The binder covers a patch of the bacterial peptide methionine sulfoxide reductase MsrB that is made of several loops and the neighbouring strands. This surface offers aromatic rings, prolines and cysteines, along with exposed backbone available for hydrogen bonding. The binder is a 64-residue minibinder.

Target sequence: MTEIVAAGPFYPAEESHQNYYRKDPGSYRRYRRGSGRDDFIAKHWGTKKNHKQLKEQLTPIQYEVTQKSGTEPPFQNAYWDNKKPGIYVDLVSGEPLFSTTDQYDAGCGWPSFTRPISTHRLVTHPDNTLGMFRTEVRSKLGDAHLGHVFTEPTGTRFCINSAALRFIPKEDLEKEGYGEYLALFQQDAQ

Starting binder sequence: MRHRRRRYEVRAYTYPLQIFPTLEMLLEVARYQARKARGRYVLYFFERGGEPWVRIFAIREVEQ

Folding the sequences together gives this model.
Amino acid sequence: MTEIVAAGPFYPAEESHQNYYRKDPGSYRRYRRGSGRDDFIAKHWGTKKNHKQLKEQLTPIQYEVTQKSGTEPPFQNAYWDNKKPGIYVDLVSGEPLFSTTDQYDAGCGWPSFTRPISTHRLVTHPDNTLGMFRTEVRSKLGDAHLGHVFTEPTGTRFCINSAALRFIPKEDLEKEGYGEYLALFQQDAQ
Amino acid sequence: MRHRRRRYEVRAYTYPLQIFPTLEMLLEVARYQARKARGRYVLYFFERGGEPWVRIFAIREVEQ
């Protein structure tokens, strides 16, 4: 049998990944008053968690992921191969978490992102539940398990469960009250 | 005319091992990469900075 040829060199550890969180897109926030977003924030992010209501409103896999820190199967989830431009909002609170502009095909069978829309909407915790150290990522307002974040030589990878997210296509952003995020999809000006 | 040696196209996909909560999930990803490459896979486990990593080689035999 002929020898296998490696595709590339072994990656060394990199130190540049600490800045992947990127600054908050503050210019996008200037449109909130005109989008109906304030009503959405008051309705969804001001509510206290009610596990009985969540269990009734969420599918079993959505509840298992967001409330019980489960991991859905690779390639058997809604957004692992999504190619449509748009944003992902927290399933519980509705607050925007990730954009397809930061999404990439990691080949791992889950949606992967280089950074969130805003780091202040996420919290991280140590996670040693599998006998291996991982860093859990949760939504701050919704208090939902999203997935894990990993540091790699090329930067940060957020590996996120589709069942924690609701996708809003670019063409629906305005009518769903997320019109301020349309600016994420504008082509570069001269 | 001489006989052609077998040739292989190889793609490597490198991950922190901790991405995969179970071995079966790692194998599902490896099988996917192999199917996408129309080939087979080989797994290579290694350490980087004391952390466990896995590299999935997706290998396709290519004819001349």

Nothing here is measured: the structures are computed, and each effect on binding is judged from how a model rates the interface. Every mutant is built on the incumbent, the best binder so far, and compared with it.

The first mutant has isoleucine in place of Val29, a helix residue lying against the target's Pro74, Phe75 and Cys108. Against the target, this change makes for a much worse predicted binder. The model cannot place the mutant reliably, so its contacts are unknown. Isoleucine adds just one carbon, which suggests that valine already fills the space.

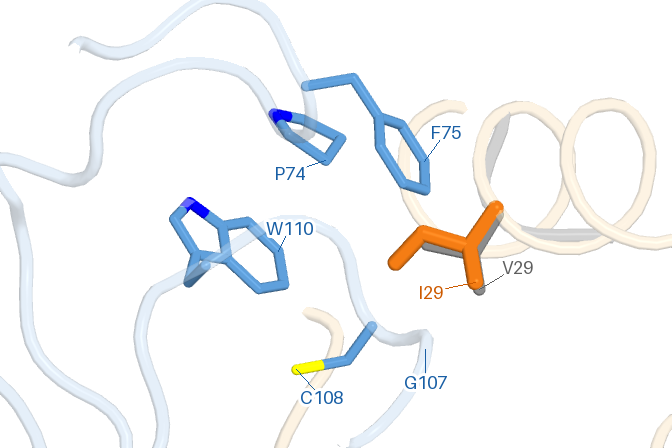
Isoleucine in place of Val29, overlaid on the earlier pose near target Pro74, Phe75 and Cys108, with the old side chain gray, the new one orange and target residues blue. In every panel, a dashed line is a polar contact in that particular model; the text goes by what most predictions agree on, which may be fewer bonds.

Next comes tryptophan in place of Ile19, a loop residue nestled against the target's Trp110, Phe150 and Arg157. What this does to predicted binding is reduce it sharply. No trustworthy bound arrangement emerges. The rigid double ring is probably too large for a recess that accommodates isoleucine.

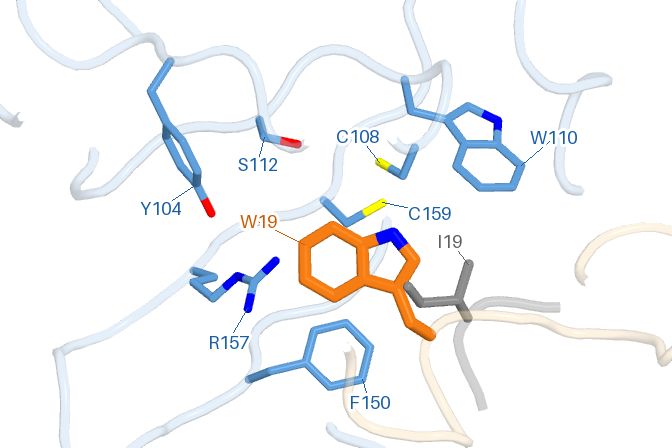
Tryptophan in place of Ile19, with target Trp110, Phe150 and Arg157.

Leucine in place of Val29 revisits the contact with the target's Pro74, Phe75 and Cys108. With it, the binder likely ranks far below the incumbent. Its placement is again uncertain. Leucine branches differently from isoleucine but is equally large, so size looks like the shared problem.

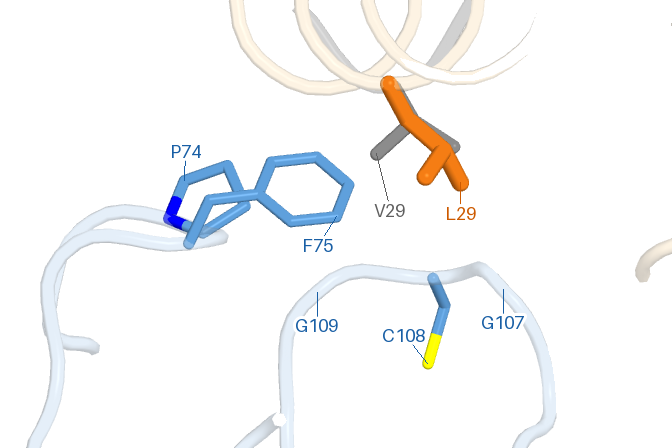
Leucine in place of Val29, overlaid on the earlier pose near target Pro74, Phe75 and Cys108.

The next mutant combines isoleucine in place of Val29, phenylalanine in place of Arg40 and leucine in place of Arg48. Val29 sits against the target's Pro74, Phe75 and Cys108, while on the second strand Arg40 has no lasting contact and Arg48 meets the target's Pro153. Predicted affinity stands far below the incumbent's. There is no dependable pose to inspect. Isoleucine at 29 could account for the loss by itself, so little is learned about the arginines.

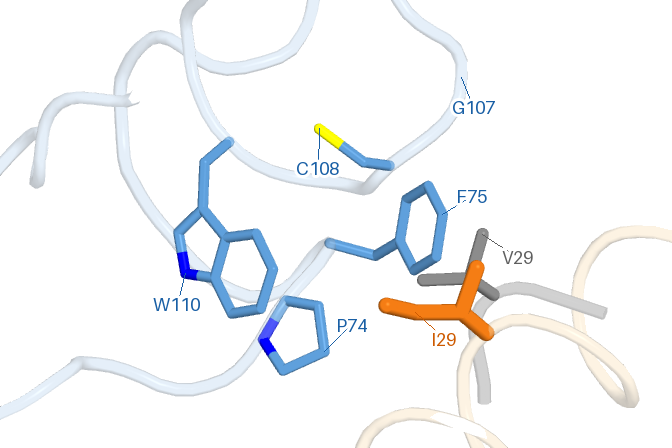
Isoleucine in place of Val29, with target Pro74, Phe75 and Cys108.

Alanine in place of Glu28, arginine in place of Gln33 and tyrosine in place of Arg48 arrive together. In the helix, Glu28 rests on the target's Pro74 and Gln33 hydrogen-bonds to its Gly107 backbone; Arg48 touches its Pro153. For this binder, the set hinders predicted binding. The binder moves, and Ala28 only grazes Pro74. Arg33 keeps the backbone bond and leans on Gly107, Tyr48 still meets Pro153, and the binder's Gln18 gains a backbone hydrogen bond with the target's Arg134. Thinner coverage of Pro74 may contribute, but no single change can be blamed.

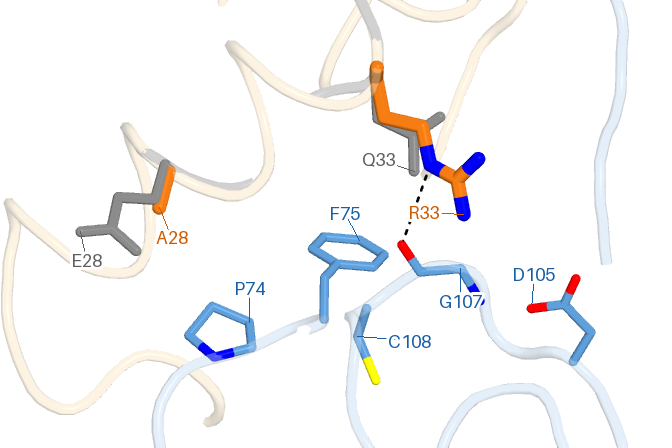
Arginine in place of Gln33 and alanine in place of Glu28 near target Pro74 and Gly107, with the old binder overlaid on the new pose.

Another mutant carries alanine in place of Arg6, leucine in place of Ile19 and isoleucine in place of Val29. Arg6 is a loop residue without a regular partner; Ile19 meets the target's Trp110, Phe150 and Arg157, and Val29 its Pro74, Phe75 and Cys108. The modelled hold on the target loosens. The bound position is too uncertain to read, and isoleucine at 29 is again the natural suspect.

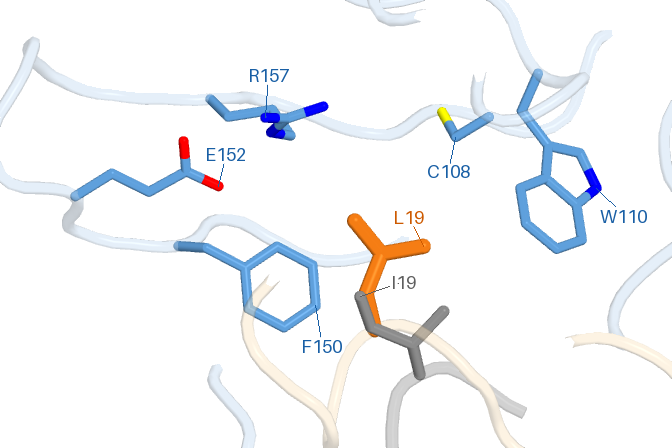
Leucine in place of Ile19, with target Trp110, Phe150 and Arg157.

Leucine in place of Ile19 now appears alone, at the contact with the target's Trp110, Phe150 and Arg157. This makes for a better predicted binder. The binder resettles, with Leu19 keeping Trp110 and Phe150 and reaching the target's Cys159 instead of Arg157. Moving the branch one carbon outward probably fits the recess better without adding bulk, a benefit hidden in the preceding combination. This mutant becomes the incumbent.

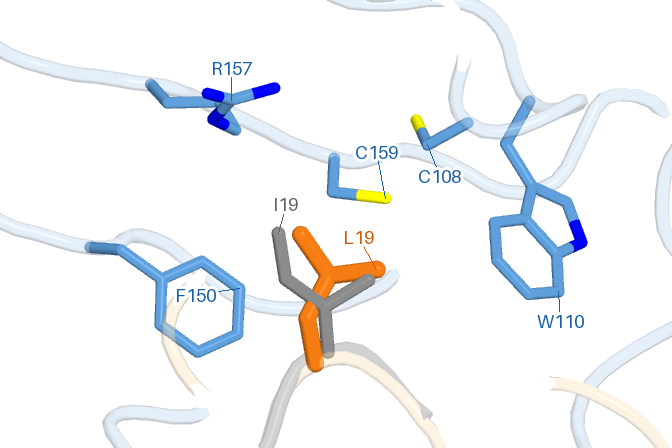
Leucine in place of Ile19 near target Trp110, Phe150 and Cys159, with the old binder overlaid on the new pose.

On the first strand, arginine in place of Tyr15 replaces a residue that hydrogen-bonds to the target's backbone at Ala106 and Gly107 and lies against its Cys108 and Arg157. The effect on computed binding is a steep reduction. The model finds no convincing placement. Losing the ring and bringing a positive charge beside Arg157 are both plausible causes.

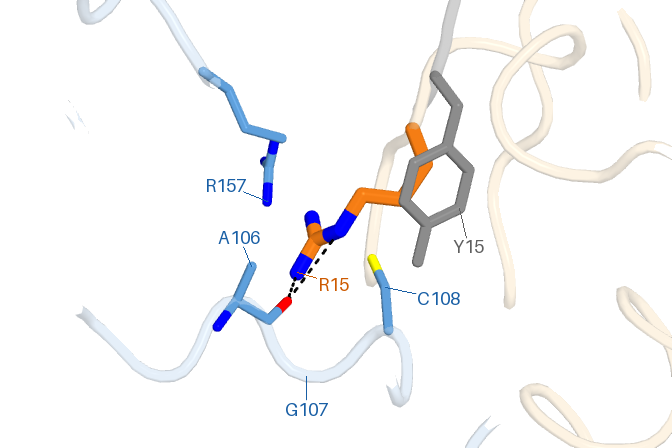
Arginine in place of Tyr15, with target Ala106, Gly107, Cys108 and Arg157.

Histidine in place of Tyr15 alters the same contacts with the target's Ala106, Gly107, Cys108 and Arg157. With it, the binder likely ranks alongside the incumbent. In an adjusted pose, His15 gives up the backbone bonds, rests against Gly107 and Cys108, and hydrogen-bonds to Arg157. The binder's Tyr13 and Leu19 reach Gly107 and Cys108 respectively, and its Thr14 gains a backbone hydrogen bond with Arg157, while its Pro16 loses the target's Glu152. These exchanges seem to cancel, suggesting that either polar ring can serve. Tyrosine stays.

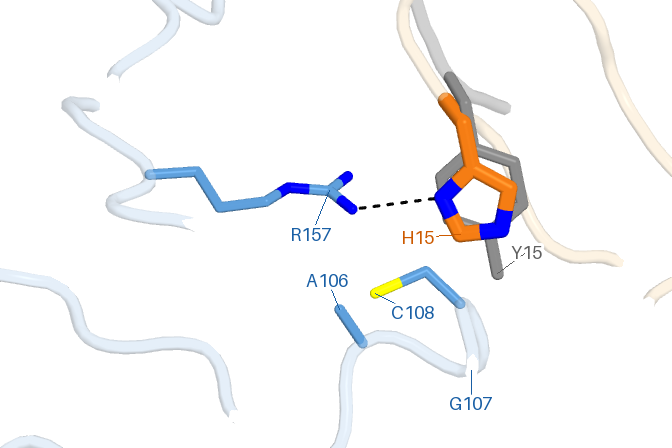
Histidine in place of Tyr15, with target Gly107, Cys108 and Arg157.

Leucine in place of Arg48 changes the side chain lying on the target's Pro153. Predicted affinity stands level with the incumbent's. The binder repositions, but Leu48 still meets Pro153. The contact apparently relies on side-chain carbons more than on charge. Arginine is retained.

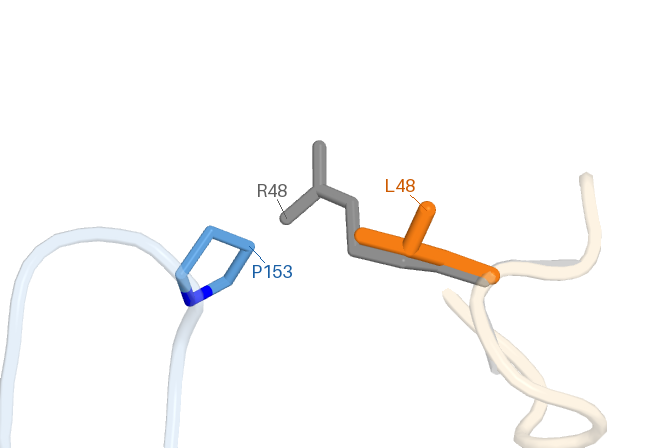
Leucine in place of Arg48 beside target Pro153, with the old binder overlaid on the new pose.

The next mutant has asparagine in place of Arg6, aspartate in place of Lys36 and leucine in place of Phe45. Arg6 and the strand residue Phe45 have no persistent target contact, and Lys36, in the helix, just brushes the target's Asp105. Together the changes greatly hinder predicted binding. No reliable pose results, and the sparse original contacts do not settle why. Aspartate might repel Asp105, or losing Phe45 might unsettle the binder's fold.

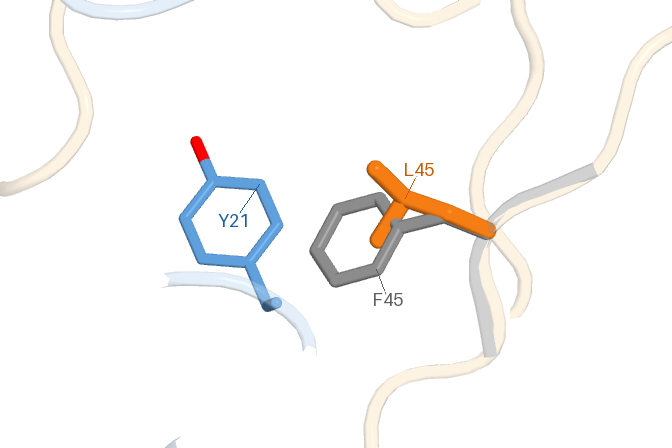
Leucine in place of Phe45, overlaid on the earlier pose, with target Tyr21.

Phenylalanine in place of Leu19 comes with phenylalanine in place of Leu26 and methionine in place of Phe45. Leu19 contacts the target's Trp110, Phe150 and Cys159; the helix residue Leu26 and Phe45 have no consistent partner there. The predicted hold loosens greatly. The mutant cannot be positioned with confidence. Crowding at 19 would echo the tryptophan result, though the other changes could disturb the fold.

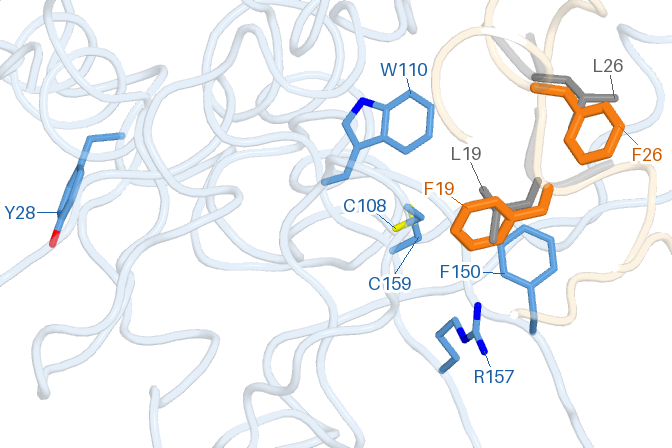
Phenylalanine in place of Leu19 and of Leu26, with target Tyr28, Trp110, Phe150 and Cys159.

Histidine in place of Tyr32 changes a helix residue lying against the target's Phe75 and Trp80. This makes for a better binder in the prediction. His32 keeps Phe75 but leaves Trp80, and as the binder moves, its Tyr15 gains a hydrogen bond to the target's Cys108 backbone. The smaller ring may allow more comfortable seating. This mutant is the new incumbent.

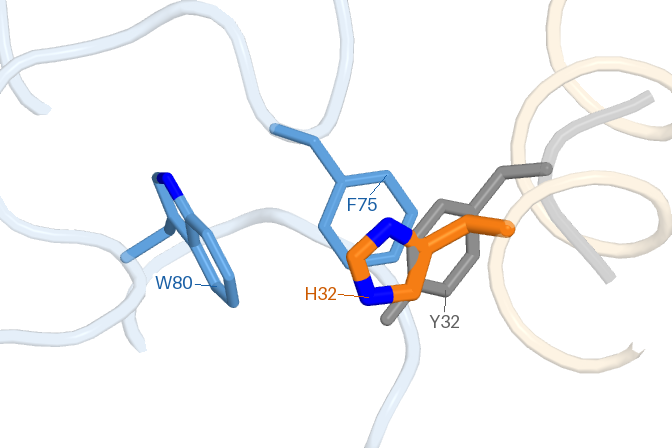
Histidine in place of Tyr32, with target Phe75 and Trp80.

Phenylalanine in place of Met25 changes the helix residue touching the target's Thr71, Pro74 and Trp110. It does essentially nothing to predicted binding. With some movement of the binder, Phe25 keeps those partners and adds the target's Glu72 and Pro73. There seems to be room for a ring, but the wider contact brings no evident gain. Methionine stays.

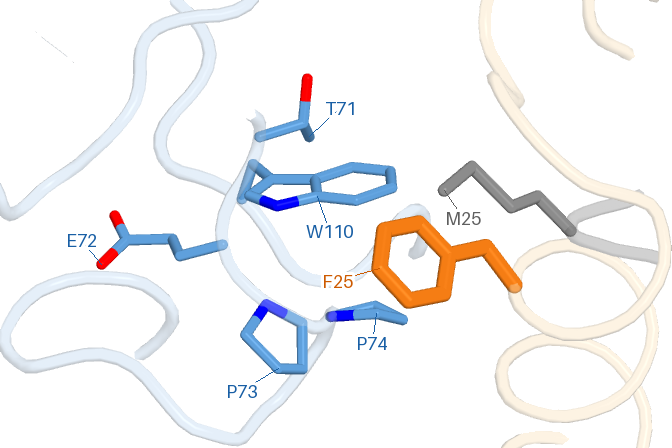
Phenylalanine in place of Met25, with target Thr71, Glu72, Pro73, Pro74 and Trp110.

Arginine in place of Tyr13, proline in place of Gln18 and threonine in place of Ala58 come as a group. The strand residues Tyr13 and Ala58 lack stable target contacts, while Gln18, in the loop, lies against the target's Met132, Arg134 and Phe150. With these changes, the binder likely ranks above the incumbent. The binder reseats, and Arg13 hydrogen-bonds to the target's backbone at Asp105 and Ala106 while resting on its Gly107. Pro18 keeps Met132 and Arg134, and Thr58 remains unengaged. The binder's Leu19 picks up the target's Cys108, whose backbone bond with Tyr15 is lost. Arginine's bonds and a stiffer loop are both plausible contributors, though neither is isolated. All three changes carry forward.

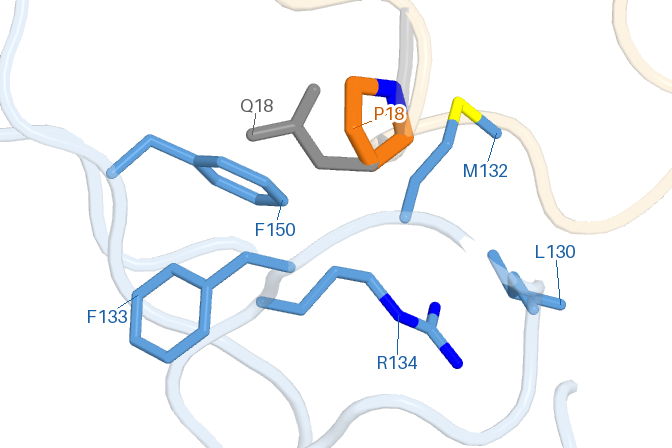
Proline in place of Gln18 near target Met132, Arg134 and Phe150, with the old binder overlaid on the new pose.

Aspartate in place of Pro18 alters the contact with the target's Met132 and Arg134. Computed affinity stands below the incumbent's. In a changed pose, Asp18 keeps both partners and hydrogen-bonds to the target's Phe133 backbone. That bond may not repay the loss of proline's rigidity or the cost of holding a charge against methionine. Proline stays.

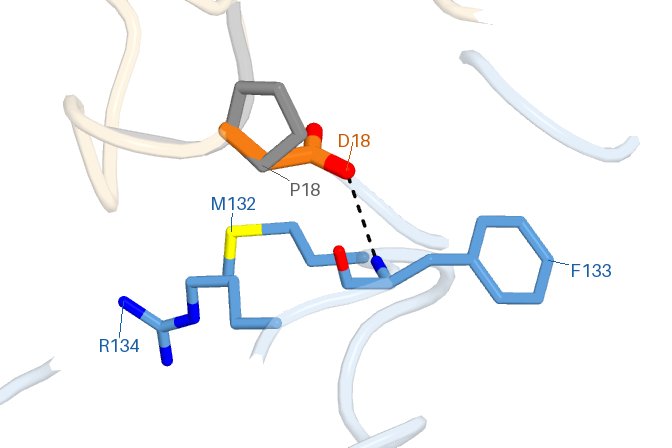
Aspartate in place of Pro18 near target Met132, Phe133 and Arg134, with the old binder overlaid on the new pose.

Glutamine in place of Glu28 removes the charge from a residue that rests on the target's Pro74 and now also hydrogen-bonds to its Gln76. For this binder, the change is predicted to be binding-neutral. The binder adjusts, and Gln28 keeps Pro74 without the hydrogen bond, suggesting that neither bond nor charge adds much. Glutamate stays.

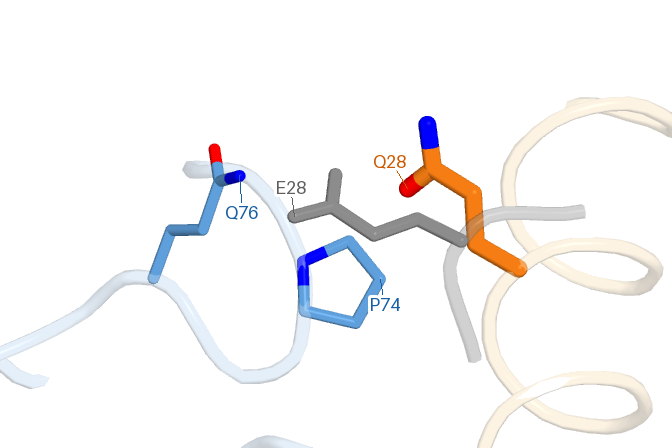
Glutamine in place of Glu28, with target Pro74 and Gln76.

The best design overall carries Arg13, Pro18, Leu19, His32 and Thr58. Its interface is modelled with confidence, and it is predicted to bind far better than the starting design.

Final binder sequence: MRHRRRRYEVRARTYPLPLFPTLEMLLEVARHQARKARGRYVLYFFERGGEPWVRIFTIREVEQ

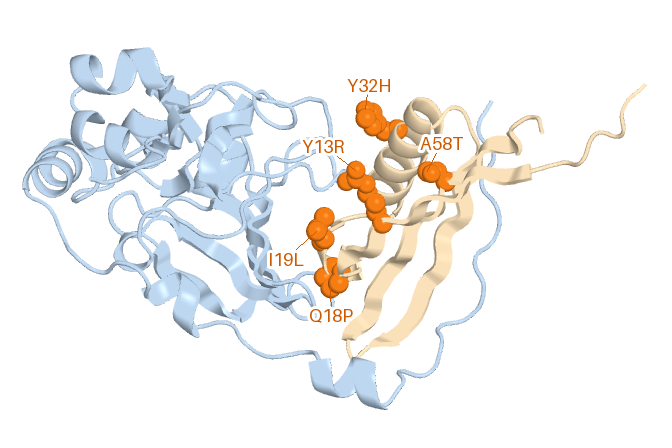
The final complex, with the target pale blue, the binder pale orange and the side chains that differ from the start as orange spheres.

Against this target, the predictions favor closely fitted aliphatic side chains at the centre of the interface. Binder position 19 does best with leucine, set among the target's Cys108, Trp110, Phe150, Arg157 and Cys159. Position 29 favors valine against the target's Pro74, Phe75 and Cys108, with the smaller histidine ring preferred to tyrosine nearby at 32. Proline beats aspartate at 18, beside the target's Met132 and Arg134.

The target's backbone from Asp105 to Gly107 takes hydrogen bonds from the binder's Arg13, Tyr15 and Gln33. Position 15 suits a polar ring, tyrosine or histidine, while Arg13 is supported only as part of a group. There is more freedom at 25 (methionine or phenylalanine), 28 (glutamate or glutamine) and 48 (arginine or leucine). The predictions argue against enlarging Val29, putting arginine at 15 or placing a bulky ring at 19, and they give no reason to value extra contacts for their own sake.